The surface covered by the binder ran across the N-terminal strand and neighboring helices of a type II toxin-antitoxin system RelE/ParE family toxin from Sulfurimonas sp. It mixed hydrophobic and aromatic side chains with acidic and basic ones. The binder was a 120-residue nanobody (VHH).

Target sequence, possibly one domain of the toxin: MQIIFKDSFSARLDEILDYISEDSVKEALSFNSQLYKKIKDIPLMPYKCRKSTHYNNDNIRDLIFKGYTIAYLVGHEHIVILGILKYRQTF

Starting nanobody: QVQLVESGGGLVQAGGSLRLSCAASGSFFVIIGMGWYRQAPGKQREVVATSLIGGRLLYADSVKGRFTISRDNDKNTVDLQMNNLKPEDTADYYCRAEVFSYGGELGDYWGQGTQVTVSS

Backbone model:
């Protein structure tokens, strides 16, 4: 099963990494590497993560990582990484 | 499988400049991070500069303002322009690439290294 990254995810992740790097570039790169290791494992159990709180679709799931929410879509032949948000309480 | 080939190292006097180049070749879907690390004798390997998947550039504080990283996604290269070099920049410089394959596997690849020596 192929993993596809939406541009919206990549751009937002880069902003997060830039923010972390203000304190430590090493920590930003460690965060990045660890996040991709978690994403790599999504196809093993695609529905393991909870249903997304931002979408009315059972095929969209939320991966929680270090206080961030990564929304992804479980497709037939693909996992699509839709975006990343810092954890927030209800708007 | 991905191969990284570095070039551009050498001996230079303090205040001088060098340009390092790294080319990635092989089979991959996307390079999610590509950049430069260095290791001086007796020290741990440290990040110098890296290009992130969305195009942002990160620099170690010790090189900010002196080094410029640039990435060519069409050629799968990352170059490091090193200006105003100092003796403390002396190290083996390594290219690193983090790569997702079409099968969804994550690879972490390193080049063989290129020596940079900065004399006083």
């Amino acid at each position: 099963m192929q993993i596809i990254f939406k541009d919206s995810f990549s751009a937002r992740l880069d902003e997060i990494l830039d923010y972390i790097s203000e304190d430590s570039v090493k920590e930003a790169l460690s965060f990045n590497s660890q996040l991709y290791k978690k994403i790599k494992d999504i196809p093993l159990m695609p529905y393991k993560c909870r249903k997304s709180t931002h979408y009315n679709n059972d095929n969209i799931r939320d991966l929680i990582f270090k206080g961030y929410t990564i929304a992804y879509l479980v497709g037939h032949e693909h996992i699509v990484i839709l975006g990343i948000l810092k954890y927030r309480q209800t708007f | 499988q991905v191969q990284l080939v570095e070039s551009g190292g050498g001996l230079v006097q303090a205040g001088g400049s060098l340009r390092l180049s790294c080319a990635a070749s092989g089979s991959f879907f996307v390079i999610i991070g590509m950049g430069w690390y260095r290791q001086a004798p007796g020290k741990q390997r440290e990040v110098v500069a890296t290009s992130l998947i969305g195009g942002r550039l990160l620099y170690a504080d010790s090189v900010k303002g002196r080094f410029t990283i640039s990435r060519d996604n069409d050629k799968n290269t990352v170059d490091l322009q090193m200006n105003n070099l100092k003796p403390e920049d002396t190290a083996d410089y390594y290219c690193r690439a983090e790569v997702f394959s079409y099968g969804g596997e994550l690879g972490d690849y390193w080049g063989q290294g290129t020596q940079v020596t900065v004399s006083s």

Residues were numbered sequentially along each chain, not by an antibody scheme. Nothing was measured in a lab: every structure and every effect came from a model's predictions. A script chose the substitutions, and each was made on the best design so far and compared with it.

Our model estimated that L58A, in CDR2, greatly diminished binding. The binder's Leu58 had rested against the target's Ser21, and the alanine design could not be placed on the target with confidence. Alanine keeps only a methyl group, which was probably too short to reach this part of the helix. Leucine was kept.

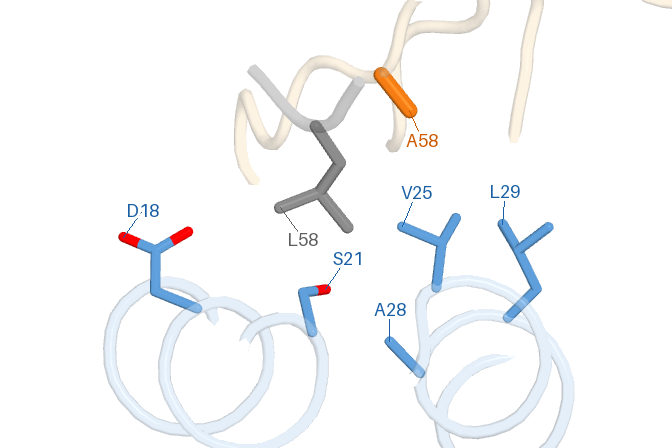
The L58A site with target Ser21, Val25 and Leu29, showing the old side chain in gray, the new one in orange and target residues in blue. Throughout, dashed lines are the polar contacts of just the one model drawn; some don't hold up in repeat predictions, and the text doesn't count them.

With E98R, in CDR3, predicted binding suffered badly. The binder's Glu98 had formed a hydrogen bond with the target's Ser33, whereas the arginine design had no reliable bound arrangement. Arginine reverses the charge and adds length, either of which may have been unwelcome against a helix that also carries lysines. Glutamate stayed.

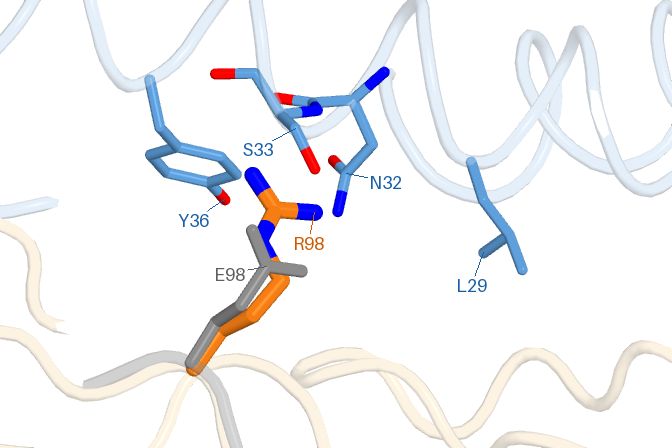
E98R laid onto the earlier design's pose, with target Leu29, Asn32, Ser33 and Tyr36.

R96K, also in CDR3, likely disfavored complex formation. The binder's Arg96 had only grazed the target's Ser33, and with lysine the model was unsure where the nanobody sat. So faint a contact did not explain the loss, although arginine may have helped support the loop. The substitution was dropped.

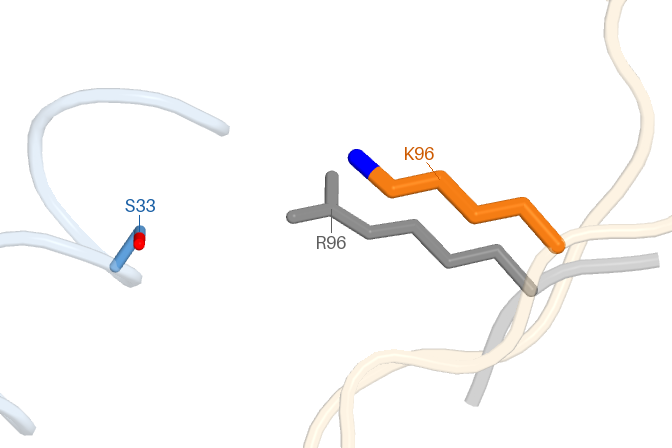
The R96K site with target Ser33.

Against this target, G55P in CDR2 was predicted to be unfavorable. The backbone of the binder's Gly55 had been hydrogen-bonded to the target's Asp14, and the proline design gave no dependable complex. Proline lacks an amide hydrogen and restricts the backbone, so it could have removed the bond or distorted the turn. Glycine remained.

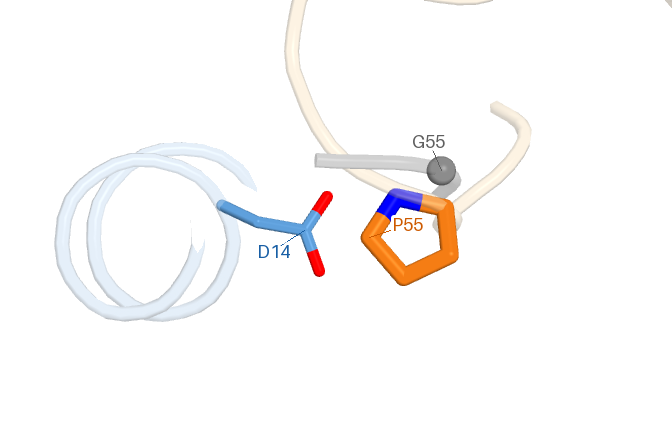
The G55P site with target Asp14.

The call for G104F, in CDR3, was that predicted binding went down. The binder's Gly104 had made only glancing contact with the target's Lys40, and the phenylalanine design's position was uncertain. A large nonpolar ring may have fitted poorly beside the polar groups of the nearby target strand. It was not carried forward.

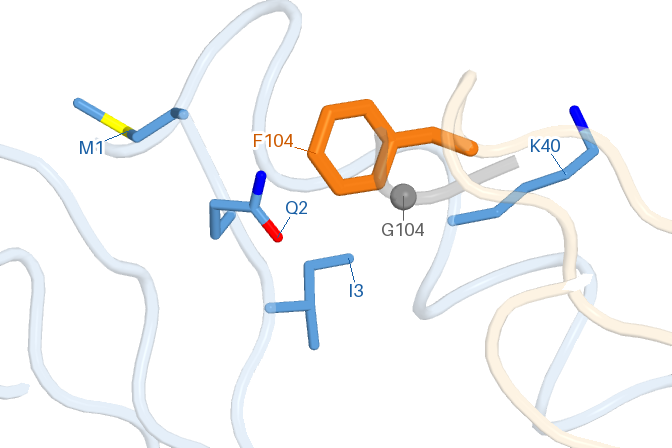
The G104F site with target Met1, Gln2, Ile3 and Lys40.

Per the model, F100L in CDR3 probably lowered affinity for the target by a wide margin. The binder's Phe100 had nestled against the target's Phe5, Tyr36 and Lys40, bridging strand and helix. No trustworthy complex emerged with leucine. Although still hydrophobic, it presumably lacked the reach and flat face that suit a ring to aromatic neighbors and a lysine's aliphatic stem. Phenylalanine was retained.

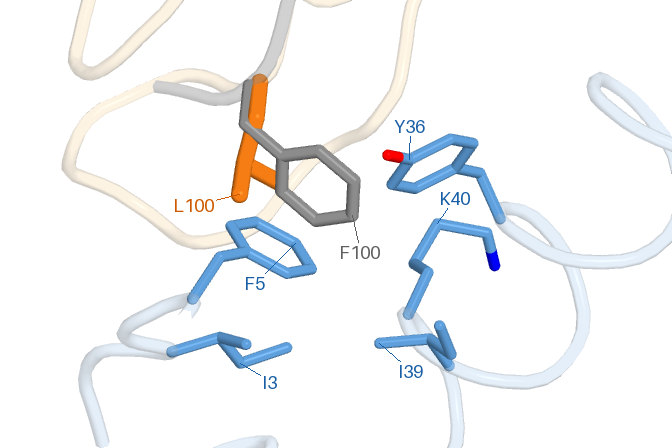
F100L laid onto the earlier design's pose, with target Ile3, Phe5, Tyr36 and Lys40.

Our model estimated that L58M diminished binding. The CDR2 leucine's contact with the target's Ser21 gave way to an uncertain placement of the whole nanobody. Methionine is long enough to reach, but it is unbranched and more flexible. Together with the alanine result, this suggested that the site preferred leucine's particular shape, and leucine stayed.

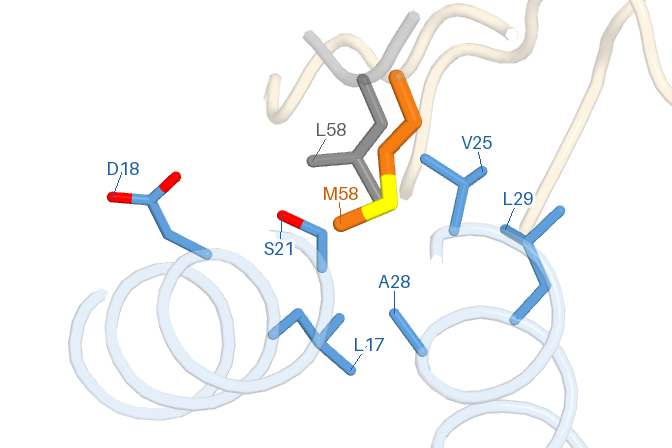
The L58M site with target Leu17, Ser21, Val25 and Leu29.

With T50D, in CDR2, predicted binding suffered. The binder's Thr50 had leaned on the target's Leu29, and the model settled on no clear complex for aspartate. Burying a carboxylate against a leucine costs hydration and offers no partner for the charge, a plausible source of the loss. The design was set aside.

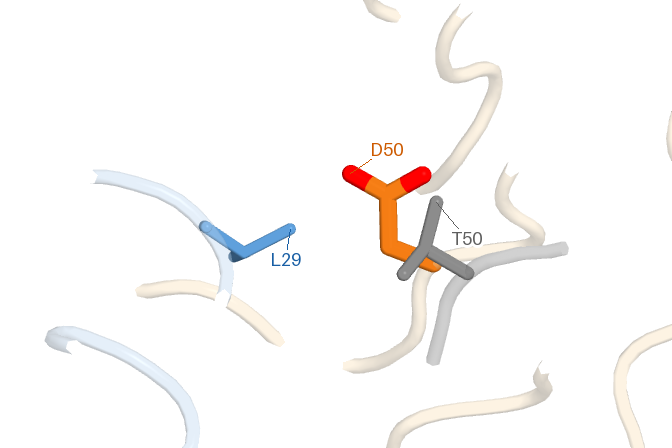
The T50D site with target Leu29.

R56H, in CDR2, likely disfavored complex formation strongly. The binder's Arg56 had lain along the target's Asp14, Glu15 and Asp18, with a backbone hydrogen bond to Asp14 and a salt bridge to Asp18. The histidine design could not be positioned reliably. Its short, mostly uncharged ring perhaps supplied neither the salt bridge nor an aliphatic surface to lay along the helix. It was not adopted.

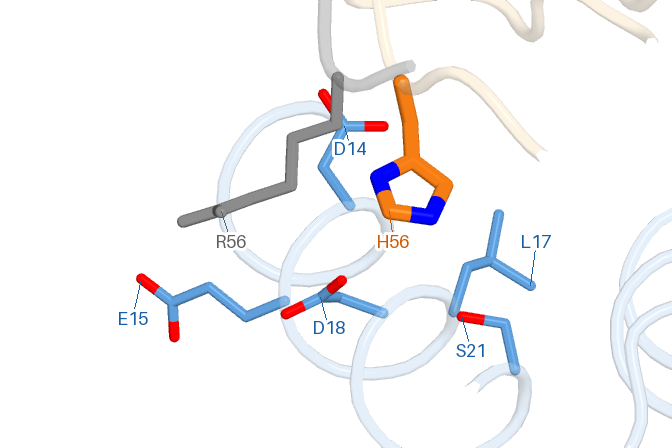
The R56H site with target Asp14, Glu15, Leu17 and Asp18.

For G55N, the prediction against this target was unfavorable. Where the CDR2 glycine had formed its backbone hydrogen bond to the target's Asp14, asparagine left the complex ill-defined. Unlike proline, asparagine keeps its amide hydrogen, so the two results together hinted that the turn needed glycine's flexibility or small size. Glycine was kept.

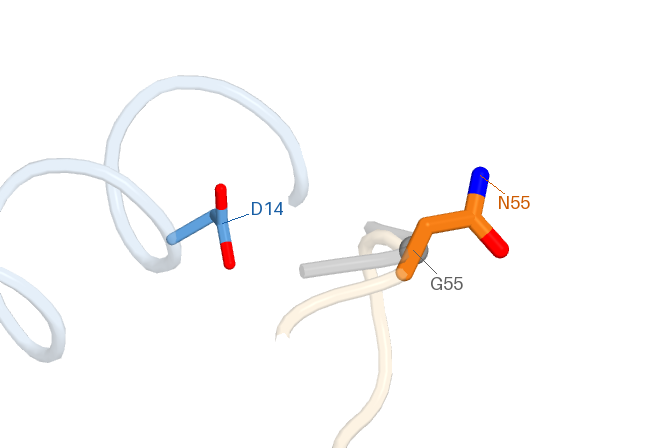
The G55N site with target Asp14.

The call for T50G was that predicted binding fell sharply. Glycine removed the CDR2 side chain that had touched the target's Leu29, and no convincing bound structure was found. It may have left a cavity and loosened the binder's strand. Read alongside aspartate, this pointed to a need for modest, uncharged bulk, so threonine remained.

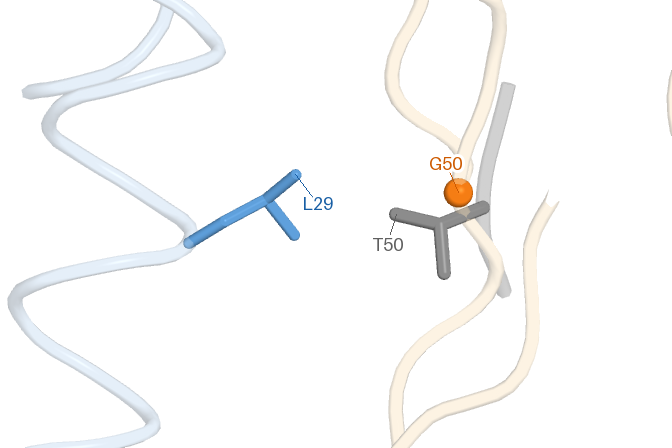
The T50G site with target Leu29.

Per the model, I32G in CDR1 probably lowered affinity for the target. The binder's Ile32 had sat against the target's Tyr36, and the glycine design had no well-defined position. Losing a branched hydrocarbon probably uncovered the tyrosine ring and made the loop floppier. Isoleucine was retained.

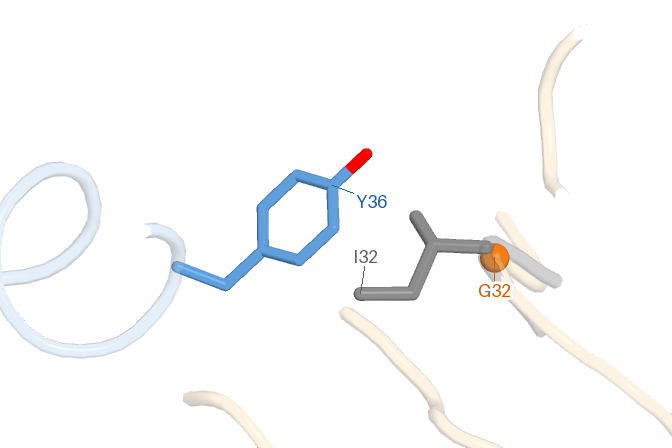
The I32G site with target Tyr36.

Our model estimated that I53F, in CDR2, greatly boosted binding. The binder's Ile53 had touched only the target's Ser10, while phenylalanine kept that contact and also reached the target's Phe5. The larger ring probably helped by linking helix and strand through aromatic contact. Some contacts disappeared: binder Val30 left target Phe5, binder Arg56 no longer lay against target Asp18 despite keeping the salt bridge, and binder Glu98 lost its hydrogen bond to target Ser33. That bond alone was therefore unlikely to account for the E98R result. This became the best design so far.

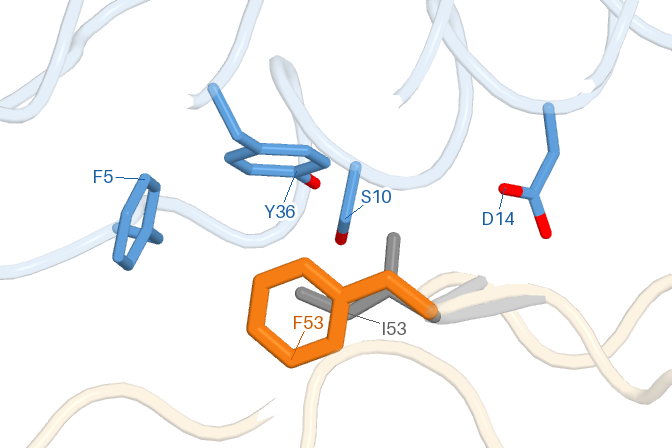
The I53F site with target Phe5, Ser10, Asp14 and Tyr36.

With R56L, predicted binding improved. Leucine gave up arginine's salt bridge to the target's Asp18 and its contact with Glu15. It kept the backbone hydrogen bond to Asp14 and fitted against Asp14, Leu17 and Asp18. Hydrophobic contact with Leu17 apparently outweighed an exposed salt bridge, a trade that polar histidine was less suited to make.

Elsewhere, the binder's Leu52 shifted from target Asp14 to Leu29, its Phe100 reached target Ile3, and its Glu98 regained the bond to target Ser33. The binder's Phe29 and Val47 lost touch with the target's Gln2 and Val25, respectively. R56L was carried forward alongside I53F.

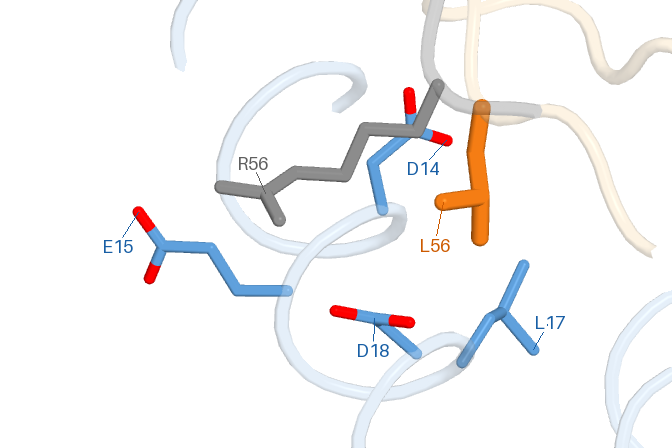
The R56L site with target Asp14, Glu15, Leu17 and Asp18.

L56M, at the same CDR2 position, likely disfavored complex formation to a large degree. Methionine preserved the backbone hydrogen bond and the contacts with the target's Asp14 and Asp18, but missed Leu17. The binder's Gly55 also lost its bond to target Asp14, and its Leu58 came away from target Ser21. Hydrophobicity alone seemed insufficient, and leucine's compact branch may have seated the whole loop. Leucine stayed.

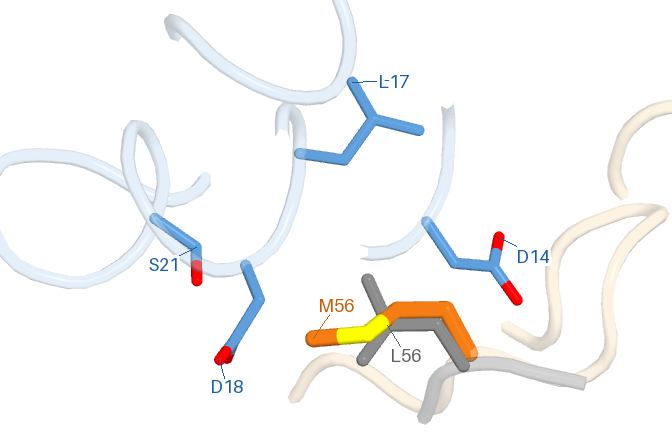
The L56M site with target Asp14, Leu17, Asp18 and Ser21.

Against this target, G104N in CDR3 was predicted to be favorable. Glycine had merely brushed the target's Lys40. Asparagine formed hydrogen bonds with the backbone of the target's Met1 and Ile3 and with Gln2, and it rested against Gln2 and Ile3. Its amide can both donate and accept hydrogen bonds, which probably suited the exposed strand in a way that phenylalanine could not.

The binder's Gly103 also gained a backbone hydrogen bond to target Gln2, and its Phe29 met target Ile4, while its Phe100 lost contact with target Tyr36. With G104N added to I53F and R56L, this became the best design so far.

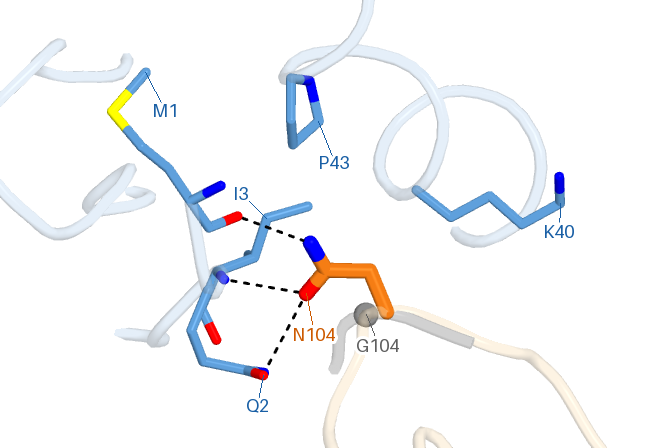
The G104N site with target Met1, Gln2, Ile3 and Lys40.

The call for Y102R, in CDR3, was that predicted binding stayed about flat. Tyrosine and arginine alike only skimmed the target's Gln2, which may be why such different chemistry mattered little. The binder's Phe100 regained target Tyr36, but its Phe29 lost target Ile4 and its Gly103 lost the bond to target Gln2. Tyrosine was kept.

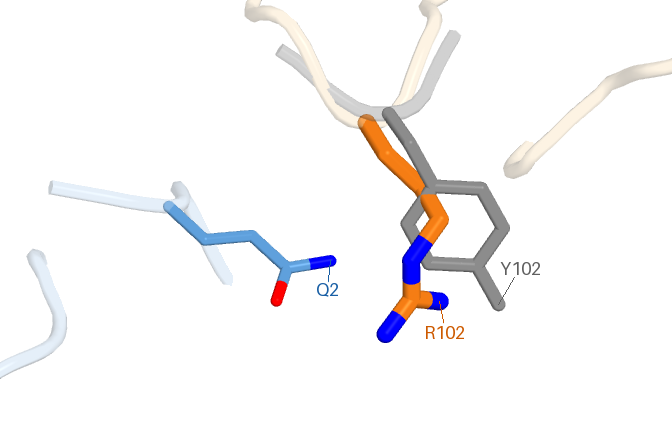
The Y102R site with target Gln2.

Per the model, G33E in CDR1 probably did not alter affinity for the target appreciably. The binder's Gly33 had made no consistent contact, and glutamate only grazed the target's Leu29. The binder's Glu98 and Phe100 gained contact with the target's Ser33 and Tyr36, respectively. Meanwhile, contacts were lost between binder Phe29 and target Ile4, binder Leu52 and target Leu29, and binder Asn104 and target Gln2. These shifts may have canceled out, and glycine remained.

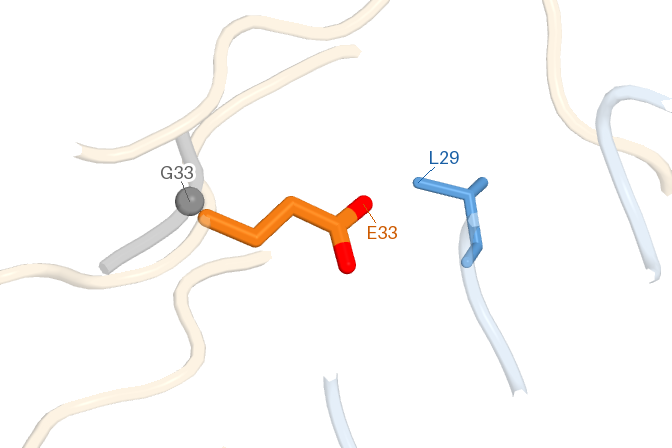
The G33E site with target Leu29.

The best design overall carried I53F, R56L and G104N. Its interface was modeled with confidence, and its predicted binding was far better than that of the starting nanobody.

Final sequence: QVQLVESGGGLVQAGGSLRLSCAASGSFFVIIGMGWYRQAPGKQREVVATSLFGGLLLYADSVKGRFTISRDNDKNTVDLQMNNLKPEDTADYYCRAEVFSYGNELGDYWGQGTQVTVSS

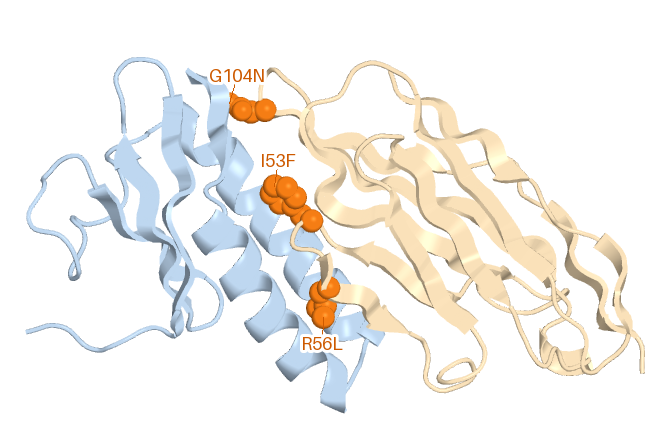
The whole final complex, with the target in pale blue, the binder in pale orange and the side chains that differ from the start as orange spheres.

Taken together, the predictions favored a binder that covered the target's hydrophobic patches with well-fitted side chains and met its exposed strand with hydrogen bonds. Around the target's Phe5, they favored aromatic rings at binder positions 53 and 100. Along the helix bearing Asp14, Leu17 and Ser21, they favored leucine at binder positions 56 and 58, with glycine at 55 allowing a backbone bond to Asp14. The target's Leu29 was best served by uncharged Thr50, and its Tyr36 by hydrophobic Ile32. Near target Ser33, the binder's Glu98 and Arg96 were preferred to the replacements tried. At the target's N-terminal strand, the favored partner was a small amide, the binder's Asn104.

The predictions argued against trimming binder side chains at 32, 50, 58 or 100, exchanging leucine for methionine at 56 or 58, and replacing Gly55 with proline or asparagine. They also disfavored aspartate at 50, histidine at 56, lysine at 96, arginine at 98 and phenylalanine at 104. Binder positions 33 and 102 each tolerated the charged residue tried there, without a predicted gain.